User: How can an antibody fit a surface that mixes charged side chains, hydrophobic patches and backbone hydrogen-bonding groups? The target is a DUF3870 domain-containing protein from a Bacillota bacterium.

Target sequence: MPVGGRRVKTYYIVGDAQVASNNPIQQQYGAFFVGLEVNVHGHIIEASCNAILPLTRDFVRRLLVGRNINDIEEICADVDRYYHGSSQRTIIVALKDAHKKYSSKIASQREN

Starting antibody Fv: VH: EVQLVESGGGLVQPGGSLRLSCATSGYGFELYVSHWMRQAPGKGLEWVAGIRPAFDVTSYADSVKGRFTISVDKSKNTLYLQMNSLRAEDTAVYYCARLVLIEDGGLLVNVIVWGQGTLVTVSS VL: DIQMTQSPSSLSASVGDRVTITCRASQDIRKSLNWYQQKPGKAPKLLIYYADSLLSGVPSRFSGSGSGTDYTLTISSLQPEDFATYYCQQDKGIRLTFGAGTKVEIK

Co-folded model of the target and the binder:
């Protein structure tokens, strides 16, 4: 980790979408994760996910970086409108989970 | 420090067309949302158009919708504003703007950085 | 679109005065609001982002406050270099909107 006179405070949060093992349309089939580096105000500094295709990971990164996780409805609307892969709903669930974790764990701390 | 430089402004007759360009130092236009703003002489600031690079998501002010097109050429690292069917009320200084990641007091944050502007005059 | 109602449109003040400028958004913008200073012939200069975060290098006499729909820029003791036009601007989404501006003039 960095040392010296310069520190940058960000938080890493992981939103996940659990796939029920008893789902009859079940894919191959893990949890989907979106990882976000956020600041205390919810600005998304970096983003990644565990999608296999590099193109999908890059799309998710470019969709999210520079946005605010608190704008979760607008973010999810863009996924719904522009991402037409089988993972669409899973991405949305993972993003909403990330927003929930940001709100409960990080946003409450900035109240100081 | 990221710098933005607009070009392509000038004098054009009503009904004409003009394309503005914006070059950036540092990170290109591929990741962060970018915008065009404008300011008519003696008037306030007005947002004109924005683009998110993912699937080229674009949005336009009502006053320019259907006449202006914002775009990014990733191979040239250039943001464009194509302005068609120009009107006298489009006369303004046009600013390129984009989100830029900065470190500010120990906080990483995206803020909007502005170019210096290029003048577009629509007049007979 | 989110309309930003900025007031006053202009004000006259003396050096040392406390100046207060307000912006009201037509809907909750969740502190996604920036304040800019602009002098004639120059691009706008960012003073405050996220409603109340002072950009490094901006004098501490500038402060921002507010949440929801109501936001305020305060200059605690006006200096000669502060005579300018000030704009609020929301960035809650891709569609940005500006207040109409407040011209701060020497009395």
């Amino acid at each position: 980790m960095p040392v010296g006179g310069r520190r940058v405070k960000t938080y890493y949060i992981v939103g996940d979408a659990q796939v029920a093992s008893n789902n009859p349309i079940q894919q191959q089939y893990g949890a989907f994760f979106v990882g976000l580096e956020v600041n205390v105000h919810g600005h998304i500094i970096e983003a990644s996910c565990n999608a296999i295709l590099p193109l999908t990971r890059d799309f998710v990164r470019r969709l999210l970086v520079g946005r605010n996780i608190n704008d979760i409805e607008e973010i999810c609307a863009d996924v719904d409108r522009y991402y037409h892969g089988s993972s669409q709903r899973t991405i949305i669930v993972a993003l909403k989970d990330a927003h929930k974790k940001y709100s409960s764990k990080i946003a409450s701390q900035r109240e100081n | 420090e990221v710098q933005l430089v607009e070009s392509g402004g000038g004098l054009v007759q009503p009904g004409g067309s003009l394309r503005l360009s914006c070059a950036t130092s540092g990170y290109g236009f591929e990741l962060y949302v970018s915008h065009w703003m404008r300011q008519a002489p003696g008037k306030g600031l007005e947002w004109v158009a924005g683009i998110r690079p993912a699937f080229d998501v674009t949005s336009y002010a009502d006053s320019v919708k259907g006449r202006f097109t914002i775009s990014v050429d990733k191979s040239k690292n250039t943001l464009y504003l194509q302005m068609n069917s120009l009107r006298a009320e489009d006369t303004a200084v046009y600013y390129c703007a984009r989100l830029v990641l900065i470190e500010d007091g120990g906080l990483l944050v995206n803020v909007i950085v502005w170019g210096q502007g290029t003048l577009v005059t629509v007049s007979s | 679109d989110i309309q930003m109602t900025q007031s006053p449109s202009s004000l006259s003040a003396s050096v040392g005065d406390r100046v207060t400028i307000t912006c009201r958004a037509s809907q909750d913008i969740r502190k996604s609001l920036n304040w800019y200073q602009q002098k004639p012939g120059k691009a706008p200069k960012l003073l405050i982002y996220y409603a109340d975060s002072l950009l490094s290098g901006v004098p501490s006499r500038f402060s921002g406050s507010g949440s929801g729909t109501d936001y305020t820029l305060t200059i605690s003791s006006l200096q000669p270099e502060d005579f300018a036009t000030y704009y609020c601007q929301q960035d809650k989404g891709i569609r940005l909107t500006f207040g109409a501006g407040t011209k701060v003039e020497i009395k």

Reply: It has to cover nonpolar surface while supplying partners for the polar groups it buries. All structures and binding outcomes here are computed, not measured. H: and L: mark the antibody's heavy and light chains, numbered sequentially, and unprefixed residues belong to the target. Each variant is compared with the reference, the best design so far.

User: True or false: the H:L101I variant binds less tightly than the starting design.

Reply: True, it is predicted to bind less tightly. Leucine and isoleucine both rest against Ile45 from this CDR-H3 position. Branching nearer the backbone may disturb the loop, and neighboring contacts do shift, but they offer no clear explanation.

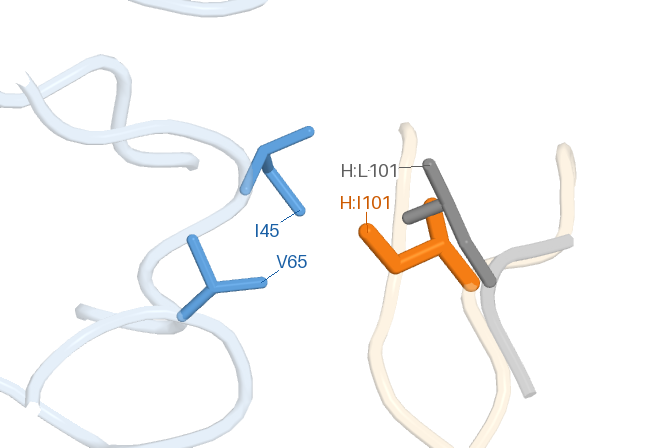
H:L101I beside Ile45 and Val65, with the old side chain gray, the new one orange and target residues blue. Throughout, dashed lines are the polar contacts of just the one model drawn; a bond that most other predictions lack is treated as absent in the text.

User: Should I prioritize H:N110Y?

Reply: Yes, predicted binding rises, and this becomes the reference. In CDR-H3, H:Asn110 only grazes Ile44, Ile45 and Gly66. Tyrosine packs against all three and His43, and hydrogen-bonds to the backbone of Ile44 and Gly66. Its ring probably fills spare room while its hydroxyl reaches polar backbone groups.

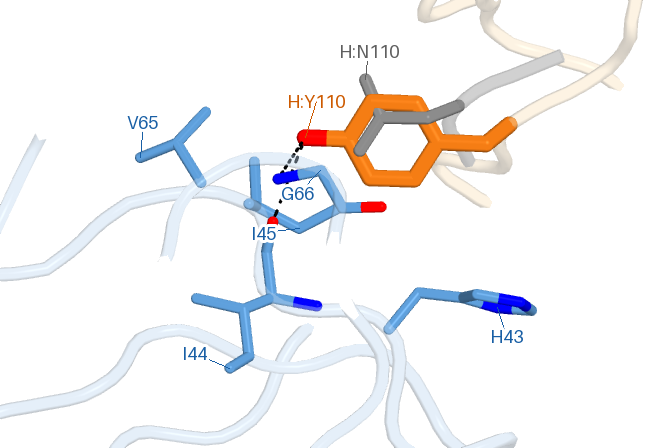
H:N110Y with His43, Ile44, Ile45, Val65 and Gly66.

User: What do H:Y32F, H:P53A and L:R30K together do to affinity?

Reply: They lower predicted affinity. In CDR-H1, H:Phe32 lies against Gly66 instead of Val65, and in CDR-H2, H:Ala53 loses proline's faint touch on Arg62. In CDR-L1, L:Lys30 gives up arginine's salt bridge to Asp71, though it hydrogen-bonds to the Asn70 backbone. No single replacement can be blamed.

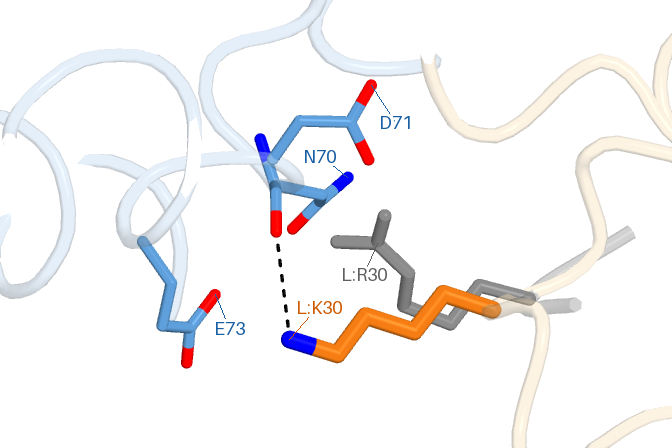
L:R30K with Asn70, Asp71 and Glu73.

User: Suppose I introduce L:Y50N. What happens to binding?

Reply: Predicted binding stays put, so the reference stands. In CDR-L2, tyrosine leans on His41 and His43. The smaller asparagine keeps only His41 but adds a backbone hydrogen bond with Arg110, so the ring seems dispensable.

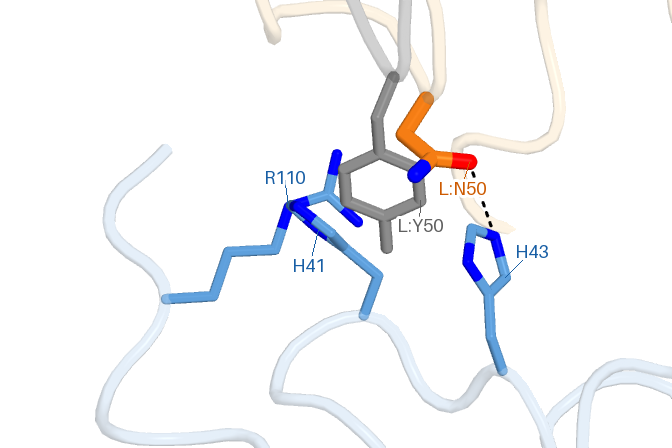
L:Y50N with His41, His43 and Arg110.

User: True or false: combining L:R30K, L:Y50N and L:S53A weakens binding.

Reply: False; the model has it binding more tightly, and all three carry forward. L:Asn50 now hydrogen-bonds to His43 as well as Arg110. L:Lys30 stays against Asn70 without the Asp71 salt bridge, and L:Ala53 in CDR-L2 skims His41 as serine does. Since L:Y50N alone is neutral, the credit belongs to the combination.

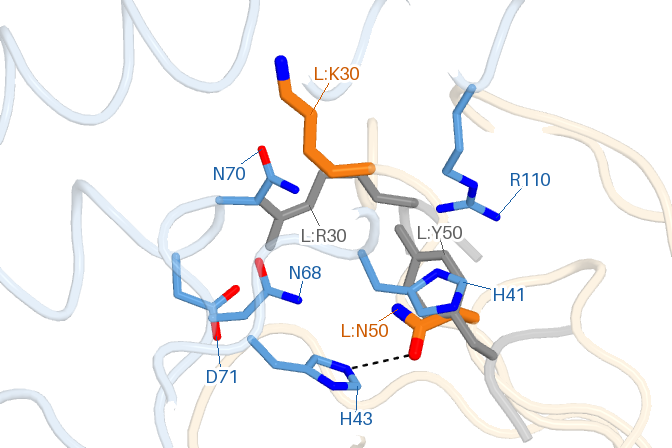
L:Y50N and L:R30K with His41, His43, Asn68, Asn70, Asp71 and Arg110.

User: Is H:L108Y with L:A53N worth prioritizing?

Reply: No, predicted binding falls. In CDR-H3, H:Tyr108 repeats leucine's contacts with Val8, Ile45 and Asn39, so its bulk finds no new partner. L:Asn53 gains a hydrogen bond to His41, but L:Lys92 in CDR-L3 loses a salt bridge to Glu73. Either replacement could be responsible.

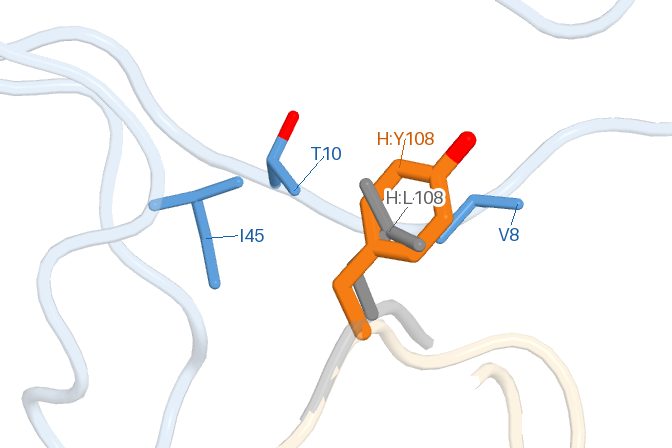
H:L108Y with Val8, Thr10 and Ile45.

User: How does L:I94Y affect affinity?

Reply: It lowers computed affinity. In CDR-L3, isoleucine sits against Glu74 and makes a backbone hydrogen bond with it. Tyrosine instead packs and hydrogen-bonds with Arg67. H:Arg52 in CDR-H2 loses its salt bridge to Glu74, and L:Lys92 its bonds to Asn70 and Glu73, suggesting that the ring unsettles the network around this acidic helix.

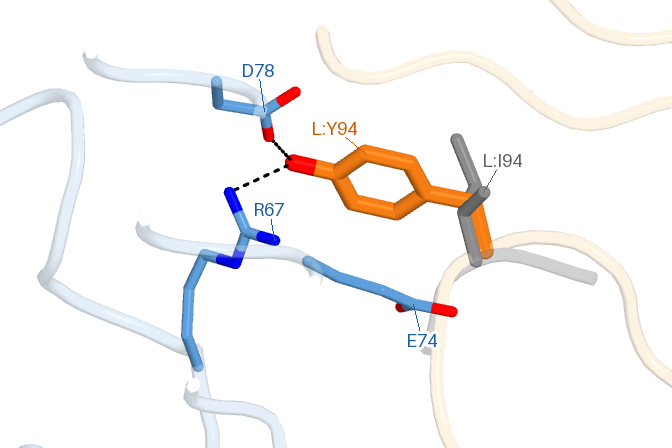
L:I94Y with Arg67, Glu74 and Asp78.

User: If I introduce H:Y110G and L:I94L, what happens?

Reply: Predicted binding drops sharply. H:Gly110 keeps a backbone hydrogen bond to His43 but loses all of tyrosine's other contacts. L:Leu94 retains the backbone bond to Glu74 without packing against it. The missing ring is the likelier cause, given its earlier benefit, though leucine may contribute.

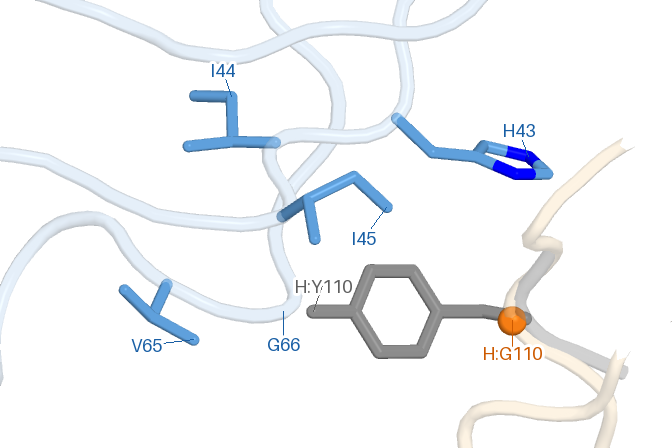
H:Y110G with His43, Ile44, Ile45, Val65 and Gly66.

User: True or false: H:E103F with L:G93W binds less tightly than the reference.

Reply: True, according to the prediction. In CDR-H3, H:Phe103 adds Arg7 to glutamate's contact with Val8, but removes a negative charge beside a basic loop. In CDR-L3, L:Trp93 meets Glu74 and loses glycine's backbone hydrogen bond to Asp71. Either aromatic ring may suit its charged surroundings poorly.

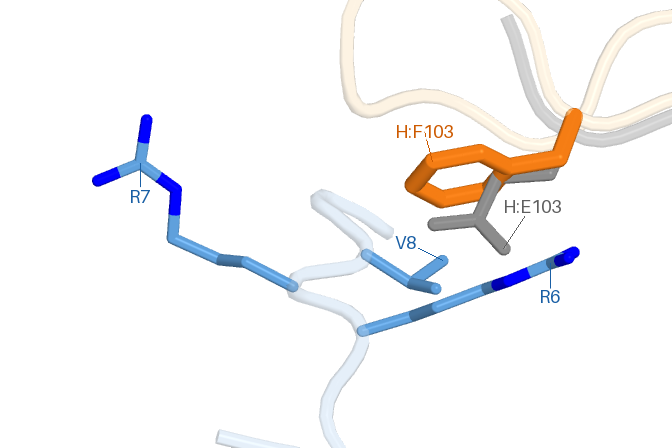
H:E103F with Arg6, Arg7 and Val8.

User: Should H:L107I with L:D52G be a priority?

Reply: There is no particular reason; predicted binding is about the same, and neither is kept. In CDR-H3, H:Ile107 touches Asn39 where leucine touches Lys9. In CDR-L2, L:Gly52 forfeits aspartate's salt bridge to Arg110. That bridge may be worth little, or other shifts may offset its loss.

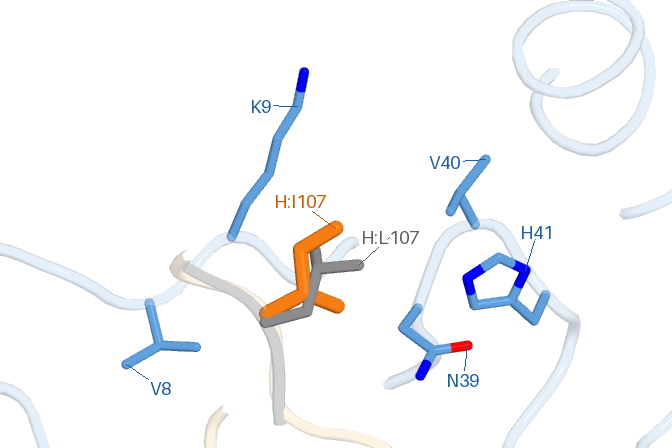
H:L107I with Val8, Lys9, Asn39, Val40 and His41.

User: What does L:S32A do to affinity?

Reply: Nothing meaningful; modelled affinity holds steady, and the reference stays. This CDR-L1 serine just brushes Asn68, and alanine makes no lasting contact, so the hydroxyl appears to contribute little.

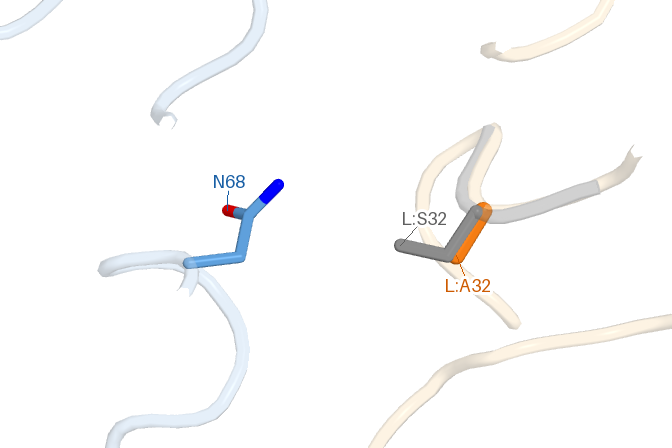
L:S32A beside Asn68.

User: Suppose I make L:Y49K and L:I94V. What happens to binding?

Reply: It is predicted to decrease. The framework residue L:Tyr49 has only a glancing contact with His41, which lysine loses. The shorter L:Val94 scarcely reaches Glu74, and L:Lys92 again loses its bonds to Asn70 and Glu73. Isoleucine may fit this spot best, although L:Y49K clouds the comparison.

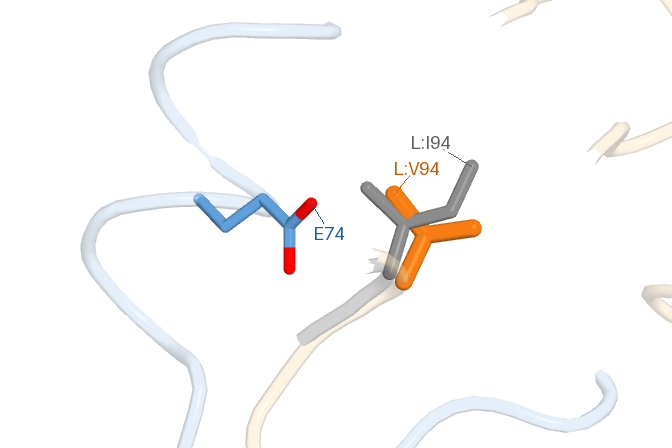
L:I94V beside Glu74.

User: True or false: H:R52E binds less tightly than the reference.

Reply: True, and by a large predicted margin. H:Arg52 lies against Arg67 despite their like charges and forms a salt bridge with Glu74. Glutamate might seem a good partner for Arg67, but would plausibly repel Glu74. That remains an inference, because the variant has no reliable modelled binding position.

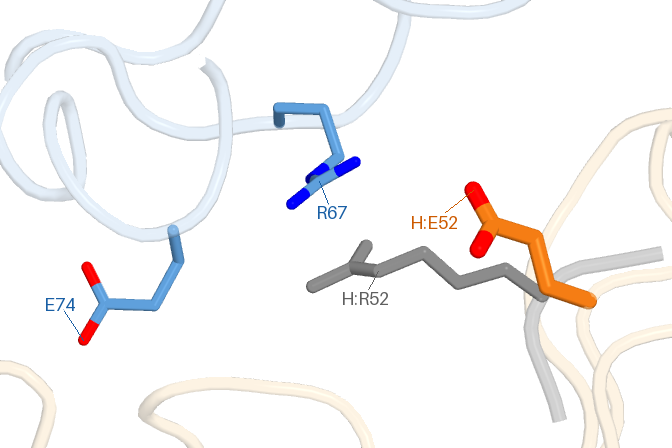
H:R52E with Arg67 and Glu74.

User: Should I prioritize H:Y110N with L:N50Y?

Reply: No, restoring these starting residues lowers predicted binding. H:Asn110 holds His43 but loses Ile44, Ile45 and Gly66. L:Tyr50 stays against His41, packs on Arg110 and hydrogen-bonds to Asn70 instead of His43 and Arg110. Salt bridges to Glu73 and Glu74 also disappear. The result fits a preference for H:Tyr110 without isolating it.

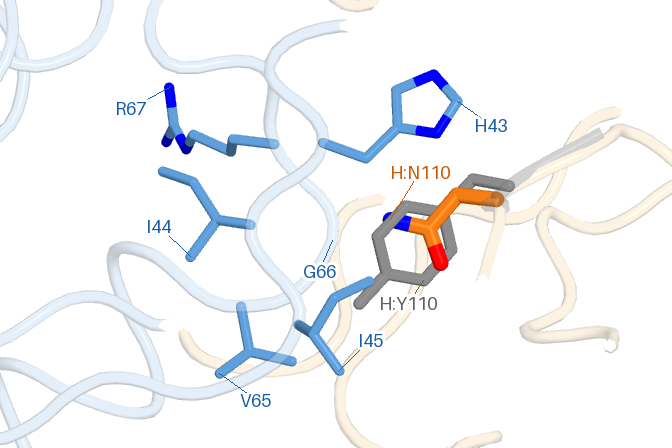
H:Y110N with His43, Ile44, Ile45, Val65, Gly66 and Arg67.

User: What do H:F55I and H:V57A do to affinity?

Reply: They raise predicted affinity, and both enter the reference. In CDR-H2, H:Ile55 preserves phenylalanine's contacts with Phe59, Leu63 and Tyr82 and adds Asp78. H:Ala57 still meets Tyr82, as valine does. Smaller nonpolar side chains may settle more comfortably against these helices, though their separate contributions are unknown.

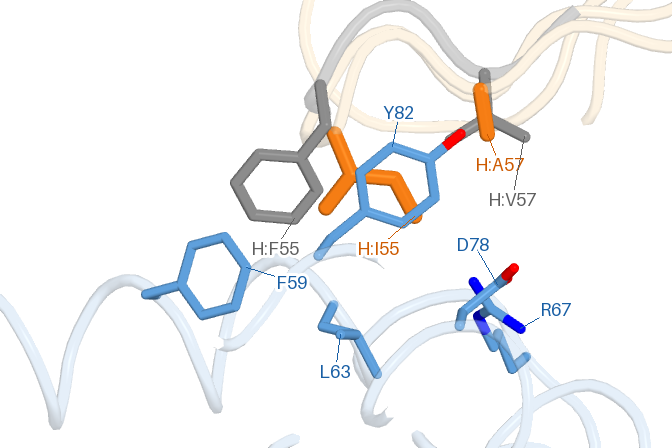
H:F55I and H:V57A with Phe59, Leu63, Arg67, Asp78 and Tyr82.

User: And if I introduce H:R52N with H:G106D?

Reply: Predicted binding decreases. H:Asn52 loses the Glu74 salt bridge and hardly reaches Arg67. In CDR-H3, H:Asp106 keeps glycine's backbone-to-backbone hydrogen bond with Lys9 and also packs against it, while H:Tyr32 loses Val65 and Gly66. Losing arginine is a plausible cause, given H:R52E, but aspartate may share the blame.

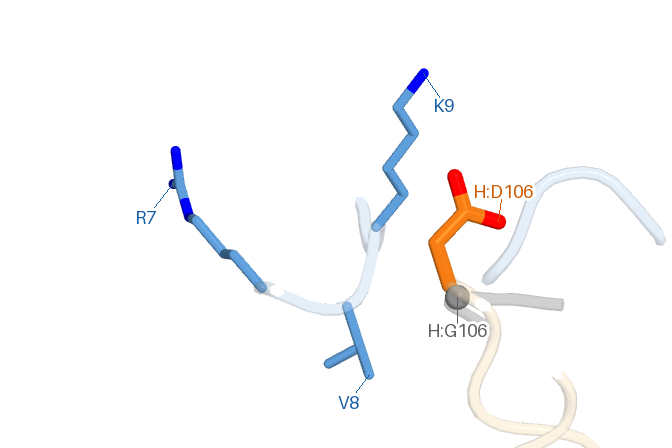
H:G106D with Arg7, Val8 and Lys9.

User: Which design is best overall?

Reply: The one carrying H:F55I, H:V57A, H:N110Y, L:R30K, L:Y50N and L:S53A. It is predicted to bind far better than the start, with a confidently modelled interface.

Final sequence: VH: EVQLVESGGGLVQPGGSLRLSCATSGYGFELYVSHWMRQAPGKGLEWVAGIRPAIDATSYADSVKGRFTISVDKSKNTLYLQMNSLRAEDTAVYYCARLVLIEDGGLLVYVIVWGQGTLVTVSS VL: DIQMTQSPSSLSASVGDRVTITCRASQDIKKSLNWYQQKPGKAPKLLIYNADALLSGVPSRFSGSGSGTDYTLTISSLQPEDFATYYCQQDKGIRLTFGAGTKVEIK

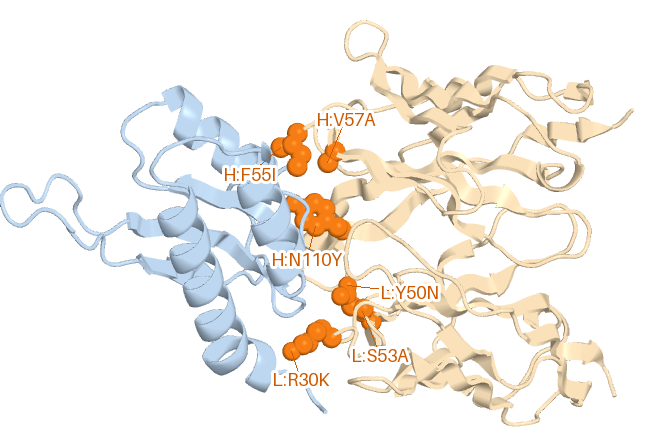
The final complex, with the target pale blue, the binder pale orange and side chains that differ from the start as orange spheres.

User: What does this target want from a binder?

Reply: The predictions most clearly favor tyrosine at H:110, covering His43, Ile44, Ile45 and Gly66 while hydrogen-bonding to backbone, and arginine at H:52, reaching Glu74. Nearby, they favor isoleucine at L:94, with L:Lys92 bridging to Asp71 and Glu73. Leucine is preferred to isoleucine at H:101, and the modelled CDR-H3 also grips Val8 and Ile45 through H:Leu108.

Other preferences hold only as groups: compact, nonpolar H:Ile55 and H:Ala57 at the patch around Tyr82, and L:Lys30, L:Asn50 and L:Ala53 near Asn70, His41 and His43.

The predictions argue against reversing the charge at H:52, shrinking H:110, or placing a tyrosine ring at L:94. Added aromatic bulk at H:103, H:108 and L:93 also appears only in weaker combinations, so a larger side chain is favored only where the target seems to have room and suitable partners for it.